# Fitting a nanobody to a DUF2093 domain-containing protein

How does one binder cover a greasy helix, satisfy a strand's backbone and sit comfortably beside charged loops? That is the problem posed by this site on a DUF2093 domain-containing protein from Alphaproteobacteria.

Target sequence: MNMHTPSTPLPGQAILHYGDGDYTVMRPGKFVICAISGKQVPLEALKYWNPRTQEAFAGPEEALQRWKSLPPLSAKG

Starting nanobody, 115 residues: QLQLVESGGGLVQAGGSMRLSCAASRNSNIFYMGWHRQAPGKQRELVAKIFMGRTSYADSVKGRFTISRDNTKNTVYLQMNSLKVEDTAVYYCAALGFYDTGAYWGQGTQVTVSS

Predicted starting complex, target first:
């Protein structure tokens, strides 16, 4: 059991599949990990995610940081 | 899926004014909206943005352009005054929202400033 490494889900860590405007629960849990900061984000506070990359974020600053590193998306999307 | 519709571009004389609009297809779930532009032969550049309620501008447009948001319509505007020929470009709207932070771009609207 490796509870403190990023390669193994932590106890209580959920695994979600992110969609446009919602998510489905793949593995039950209480939080996810921010892809930028590594911070635990309680599911009840989770508002920022990218369905294309399947990444969640702790806040708008982290989401914007990731966006700046991505190629522009189609305007029709 | 979030869709952005730009409008308001066209032909204008140097020294003139023009107002661009960008309407988002979804409500107030957007935390970032911005205007970017791409002049012929140049890279796309940020012109103005609203991020978490704070506005900012490229140096080349400060004092001439104003970005604003209509909170009731989920629409952002770019008021462009004292237009110059170098402002000629395709202007694109971009937005980031809650529950889908993948950025979306509008199709662009042409602004042509003639001397």
């Amino acid at each position: 059991m490796n509870m403190h490494t990023p390669s193994t889900p932590l106890p209580g860590q959920a695994i979600l599949h992110y969609g446009d405007g919602d998510y489905t629960v793949m593995r039950p849990g209480k939080f996810v990990i921010c892809a930028i900061s590594g911070k635990q984000v309680p599911l009840e506070a989770l508002k920022y995610w990218n369905p294309r990359t399947q990444e969640a974020f702790a806040g708008p600053e982290e989401a914007l940081q990731r966006w700046k590193s991505l190629p522009p998306l189609s305007a029709k999307g | 899926q979030l869709q952005l519709v730009e409008s308001g571009g066209g032909l204008v004389q140097a020294g003139g004014s023009m107002r661009l609009s960008c309407a988002a297809s979804r409500n107030s779930n957007i935390f970032y909206m911005g205007w970017h532009r791409q002049a012929p032969g140049k890279q796309r550049e940020l012109v103005a943005k609203i991020f978490m309620g704070r506005t900012s501008y490229a140096d080349s447009v400060k004092g001439r352009f104003t970005i604003s948001r209509d909170n009731t319509k989920n629409t952002v505007y770019l008021q462009m005054n004292s237009l110059k020929v170098e402002d000629t470009a395709v202007y694109y709207c971009a937005a980031l929202g809650f529950y889908d932070t993948g950025a979306y771009w509008g199709q662009g609207t042409q602004v042509t400033v003639s001397s």

Numbering runs sequentially along each chain, not by an antibody scheme. The nanobody's CDR1 and CDR2 loops lie mainly against the target's helical residues from Pro60 to Trp67, while CDR3 follows target Lys47, Tyr48 and Trp49.

Every structure and effect on binding here is a computed best guess, not a measurement. Each mutant makes one swap in the current lead, the best design so far, and is compared with it.

## 1. Phe51His

Problem: What's the binding verdict on Phe51His in CDR2?

Solution: Unfavorable: weaker predicted binding. Phe51 rests against target Pro60, Glu61 and Leu64, whereas the histidine mutant cannot be placed reliably. A smaller, more polar ring probably suits this largely nonpolar patch less well.

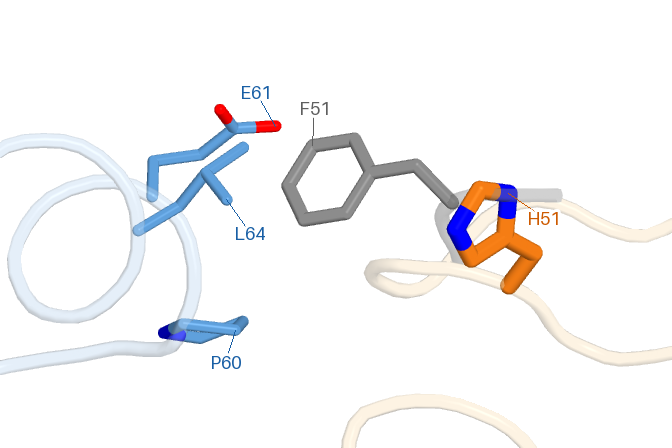
Phe51His, with the old side chain in gray, the new one in orange, and target Pro60, Glu61 and Leu64 in blue. Only one of the repeated predictions is pictured each time, with dashes for its possible hydrogen bonds; the text follows the consensus of the predictions, so the two can differ.

## 2. Tyr104Leu

Problem: Does the CDR3 mutant Tyr104Leu bind more tightly than the current lead?

Solution: No, predicted binding is essentially unchanged. Neither side chain keeps a steady hold on the target in this design, so there seems little to gain or lose. Tyrosine stays.

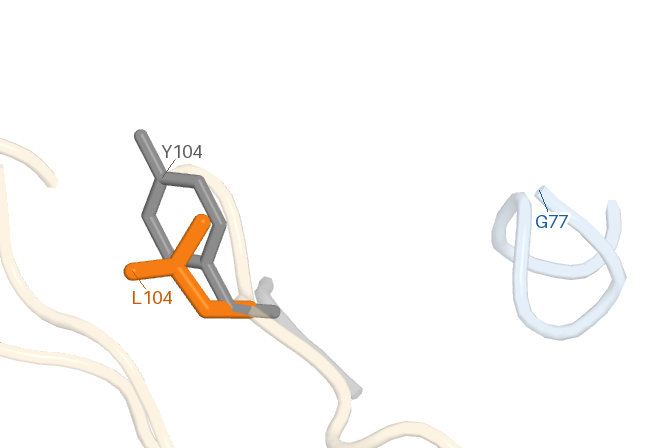
Tyr104Leu, shown with target Gly77.

## 3. Gly102Phe

Problem: Should we expect Gly102Phe in CDR3 to leave binding intact, or change it?

Solution: Expect a change for the worse. Gly102 only grazes target Asn50. Phenylalanine reaches target Arg52 and Leu73, but binder Trp105 loses its own contact with Leu73, suggesting that the ring crowds a neighbor.

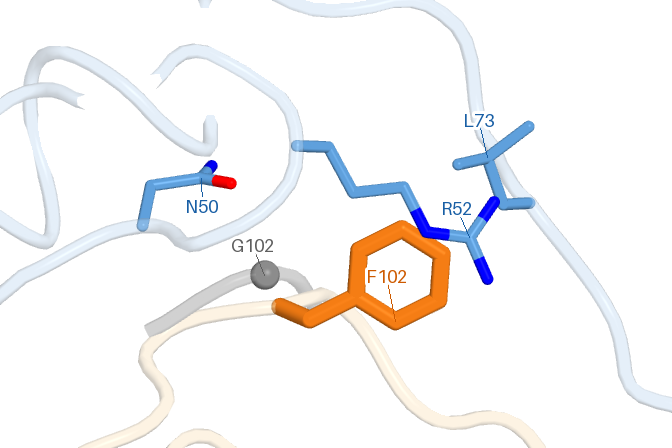
Gly102Phe, with target Asn50, Arg52 and Leu73.

## 4. Phe51Trp

Problem: What's the verdict on Phe51Trp?

Solution: Unfavorable: much weaker predicted binding. Phenylalanine's fit against target Pro60, Glu61 and Leu64 gives way to an uncertain binding position. Since histidine also falls short, size and shape appear to matter beyond simply being aromatic.

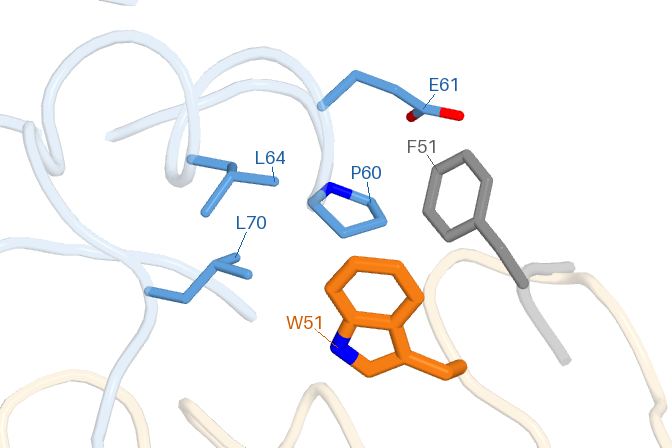
Phe51Trp, with target Pro60, Glu61, Leu64 and Leu70.

## 5. Phe31Ile

Problem: Does Phe31Ile in CDR1 tighten binding?

Solution: No; binding is predicted to be far weaker. Phe31 spans target Tyr48 and Pro60, bridging strand and helix, and the mutant has no dependable placement. Isoleucine is also hydrophobic, but probably lacks the ring's reach and flat face.

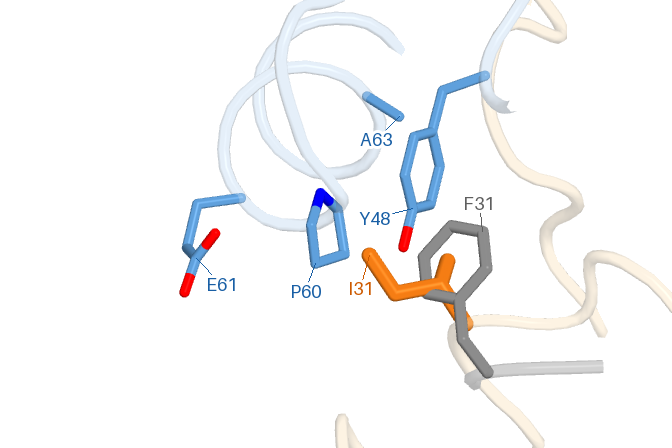
Phe31Ile laid onto the earlier design's pose, with target Tyr48, Pro60, Glu61 and Ala63.

## 6. Gly102Asp

Problem: Will Gly102Asp leave binding intact, or change it?

Solution: The prediction is a large change for the worse. Glycine sits lightly by target Asn50; with aspartate, no trustworthy complex emerges. One possible cause is excess negative charge, since binder Asp100 already lies close to target Asp20.

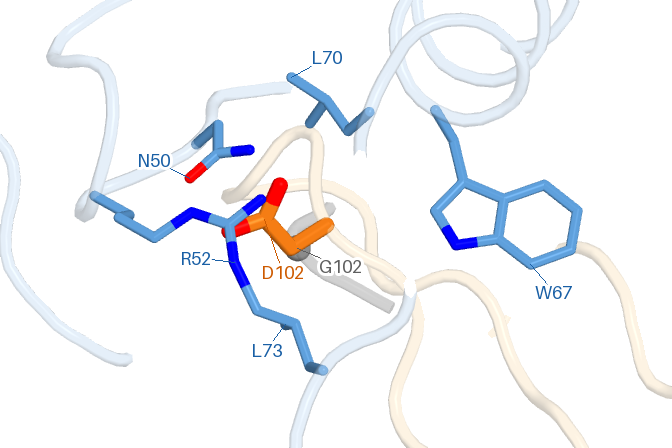
Gly102Asp laid onto the earlier design's pose, with target Asn50, Arg52, Trp67, Leu70 and Leu73.

## 7. Phe98Met

Problem: What's the binding verdict on Phe98Met in CDR3?

Solution: Favorable: much stronger predicted binding. Both side chains lie against target Lys47 and Tyr48, so the contacts alone do not explain the gain. Flexible methionine may follow that surface more closely than a rigid ring can. This mutant becomes the current lead.

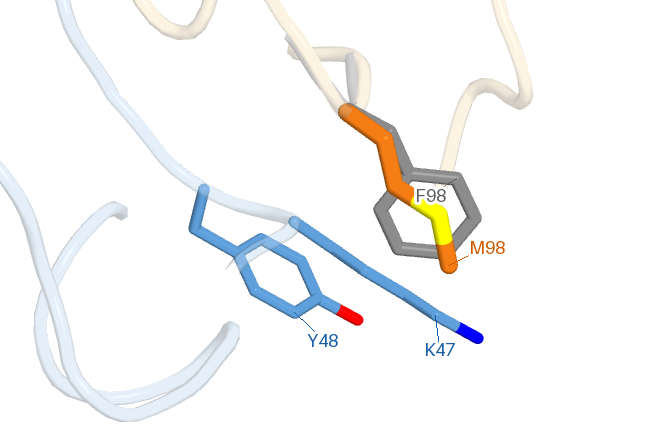
Phe98Met, with target Lys47 and Tyr48.

## 8. Phe51Leu

Problem: Does the Phe51Leu mutant bind more tightly than the current lead?

Solution: No; modelled binding is weaker. Leucine keeps the contact with target Leu64 but gives up Pro60 and Glu61. It apparently covers too little of the helix, and phenylalanine stays.

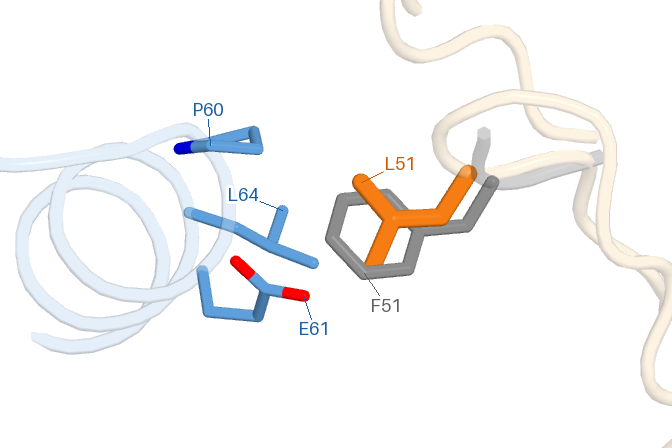
Phe51Leu, with target Pro60, Glu61 and Leu64.

## 9. Gly102Asp

Problem: With Met98 in the binder, should we expect Gly102Asp to preserve binding, or change it?

Solution: Expect a change, much for the worse. Replacing the glycine that brushes target Asn50 again leaves the complex uncertain. Met98 does not alter the loop's charge, so the same electrostatic explanation could apply.

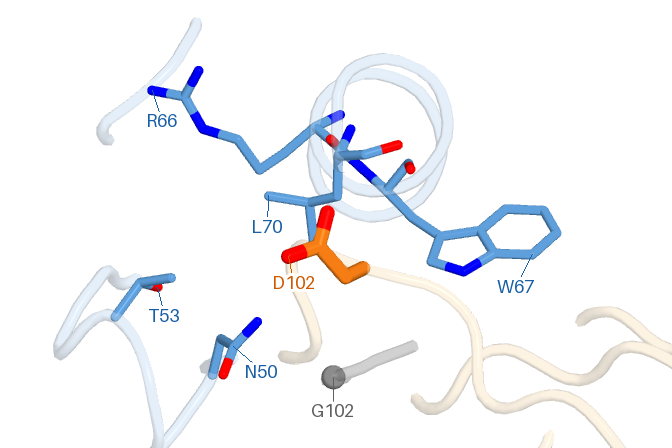
Gly102Asp laid onto the earlier design's pose, with target Asn50, Thr53, Arg66, Trp67 and Leu70.

## 10. Thr101Ile

Problem: What's the verdict on Thr101Ile in CDR3?

Solution: Unfavorable: weaker computed binding. Thr101 nestles against target Tyr48, Trp49 and Ala63, and hydrogen-bonds to the Trp49 backbone through both its backbone and its hydroxyl. Isoleucine keeps the backbone pairing but loses the hydroxyl bond and the Tyr48 contact. It gains target Asn50 and Phe57, and binder Trp105 gains target Pro72, yet this packing apparently cannot repay the loss.

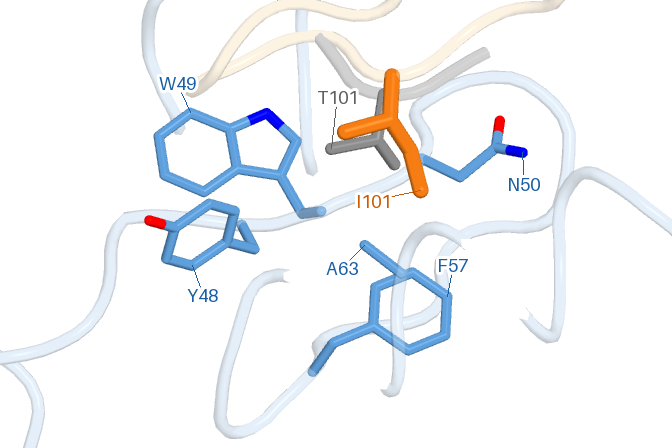
Thr101Ile, with target Tyr48, Trp49, Asn50, Phe57 and Ala63.

## 11. Leu96Ile

Problem: Does Leu96Ile in CDR3 give tighter binding?

Solution: No, predicted binding is about the same. Leucine touches target Leu64 and Trp67, while isoleucine keeps only Trp67. An equally large hydrophobic group seems sufficient, and the current lead retains leucine.

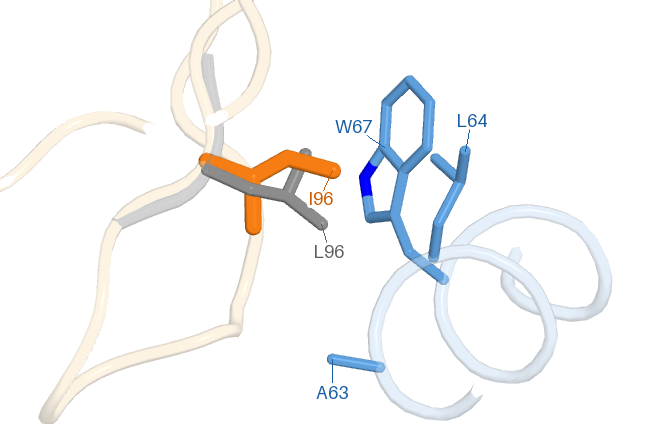
Leu96Ile, with target Ala63, Leu64 and Trp67.

## 12. Leu96Val

Problem: Should we expect Leu96Val to leave binding intact, or change it?

Solution: Expect a large change for the worse. Where leucine meets target Leu64 and Trp67, valine yields no reliable arrangement. Isoleucine branches at the same carbon and is tolerated, so valine's smaller size is the likelier cause.

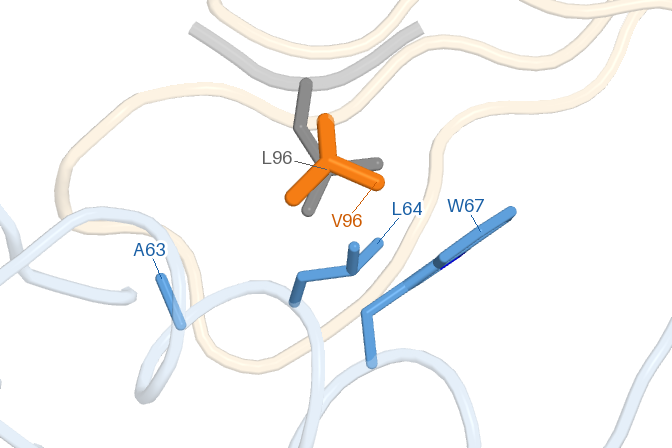
Leu96Val laid onto the earlier design's pose, with target Ala63, Leu64 and Trp67.

## 13. Asp100Glu

Problem: What's the binding verdict on Asp100Glu in CDR3?

Solution: Unfavorable: weaker predicted binding. Asp100 leans on target Pro51, close to the like charge of target Asp20. Glutamate loses Pro51 and touches Asp20, probably preserving the repulsion while sacrificing useful packing.

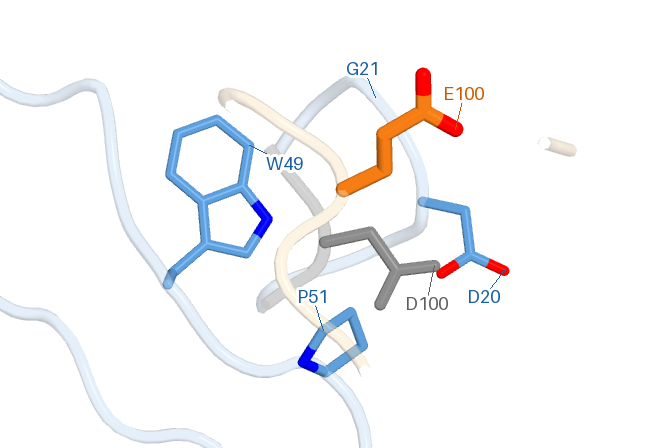
Asp100Glu, with target Asp20, Gly21, Trp49 and Pro51.

## 14. Asp100Asn

Problem: Does the Asp100Asn mutant bind more tightly than the current lead?

Solution: Yes, it is predicted to bind more tightly. Asparagine keeps aspartate's contact with target Pro51, and its neutral amide touches and hydrogen-bonds to target Asp20. Binder Tyr104 also gains a hydrogen bond to Asp20. Turning repulsion into attraction plausibly explains the gain, and Asn100 joins Met98 in the current lead.

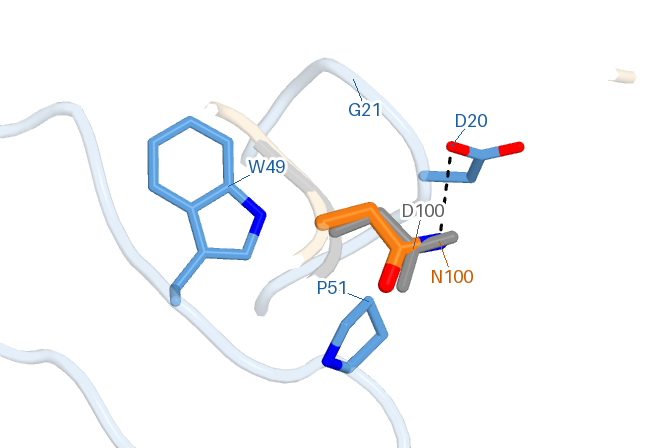
Asp100Asn, with target Asp20, Gly21, Trp49 and Pro51.

## 15. Ala103Gln

Problem: Will Ala103Gln in CDR3 leave binding intact, or change it?

Solution: It is predicted to leave binding intact. Alanine touches target Trp67; glutamine also hydrogen-bonds to that residue's backbone and reaches target Leu70 and Leu73. Meanwhile, target Asp20 gains a salt bridge with binder Arg26 but loses its bond to binder Tyr104. These changes may offset one another, and alanine stays.

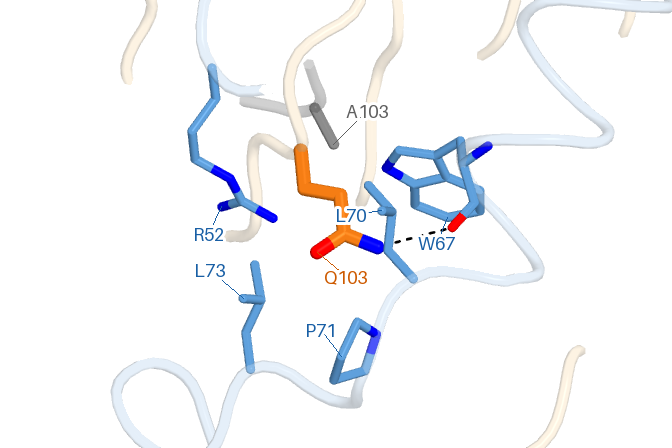
Ala103Gln, with target Arg52, Trp67, Leu70, Pro71 and Leu73.

## 16. Gly102Asp

Problem: What's the verdict on Gly102Asp in a binder carrying Phe98Met/Asp100Asn?

Solution: Favorable: stronger predicted binding. Where glycine only skims target Asn50, aspartate settles against Asn50 and Arg52 and forms a salt bridge with the arginine. The only difference from mutant 9 is binder Asn100, which suggests that the loop accepts this charge once the nearby acid is gone. Asp102 enters the current lead.

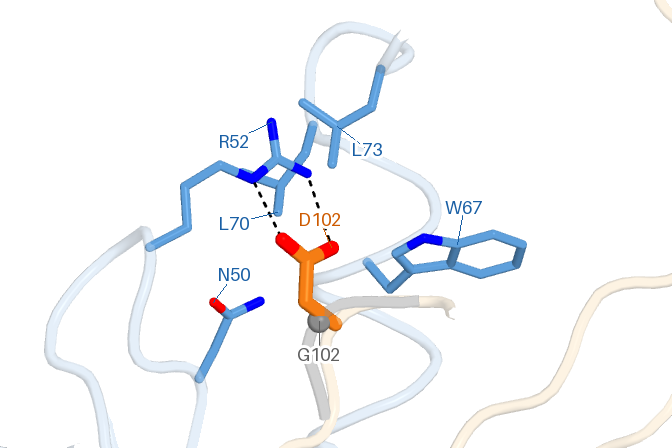
Gly102Asp, with target Asn50, Arg52, Trp67, Leu70 and Leu73.

## 17. Asp102Trp

Problem: Does Asp102Trp tighten binding?

Solution: No; computed binding is far weaker. Tryptophan cannot reproduce aspartate's salt bridge to target Arg52, and the mutant finds no convincing position. Taken with the phenylalanine result, this suggests that bulky rings fit poorly here.

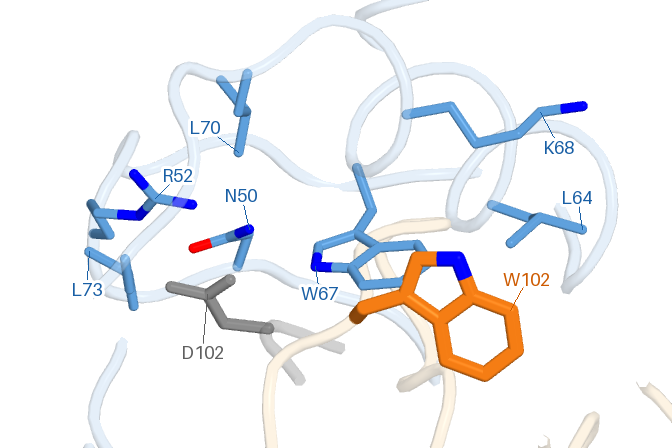
Asp102Trp laid onto the earlier design's pose, with target residues including Asn50, Arg52, Trp67 and Leu73.

## 18. Tyr99Gln

Problem: Should we expect Tyr99Gln in CDR3 to leave binding intact, or change it?

Solution: Expect a change for the worse. Glutamine preserves the backbone hydrogen bonds to target Gly21, Lys47 and Trp49, but loses tyrosine's packing against Lys47. The ring seems to supply something that a new salt bridge between binder Arg26 and target Asp20 does not replace. Tyrosine stays.

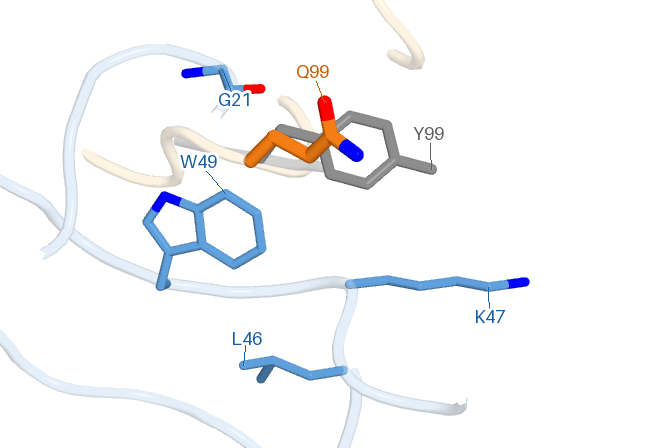
Tyr99Gln, with target Gly21, Leu46, Lys47 and Trp49.

## What this target wants

The best design is Phe98Met/Asp100Asn/Gly102Asp, which has a confidently modelled interface and is predicted to bind far better than the start.

Final sequence: QLQLVESGGGLVQAGGSMRLSCAASRNSNIFYMGWHRQAPGKQRELVAKIFMGRTSYADSVKGRFTISRDNTKNTVYLQMNSLKVEDTAVYYCAALGMYNTDAYWGQGTQVTVSS

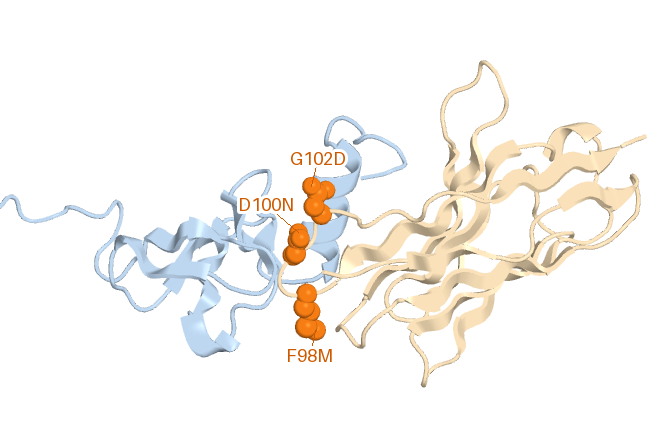
The whole final complex, with the target in pale blue, the binder in pale orange and the Phe98Met/Asp100Asn/Gly102Asp side chains as orange spheres.

Around the target's helix, the predictions favor closely sized hydrophobic groups: binder Phe31 across target Tyr48 and Pro60, binder Phe51 over target Pro60, Glu61 and Leu64, and leucine or isoleucine at binder position 96 against target Trp67. They disfavor isoleucine at 31, valine at 96, and histidine, leucine or tryptophan at 51.

Along target Lys47 to Trp49, they favor backbone pairing by CDR3, supported by the binder's flexible Met98, aromatic Tyr99 and hydroxyl-bearing Thr101. Trading away that ring or hydroxyl is expected to weaken binding even when the pairing survives.

At the charged loops, they favor a neutral amide at binder position 100 for target Asp20 and, with that in place, aspartate at 102 for target Arg52. They argue against an acid at 100, a bulky ring at 102, and acids at both positions together.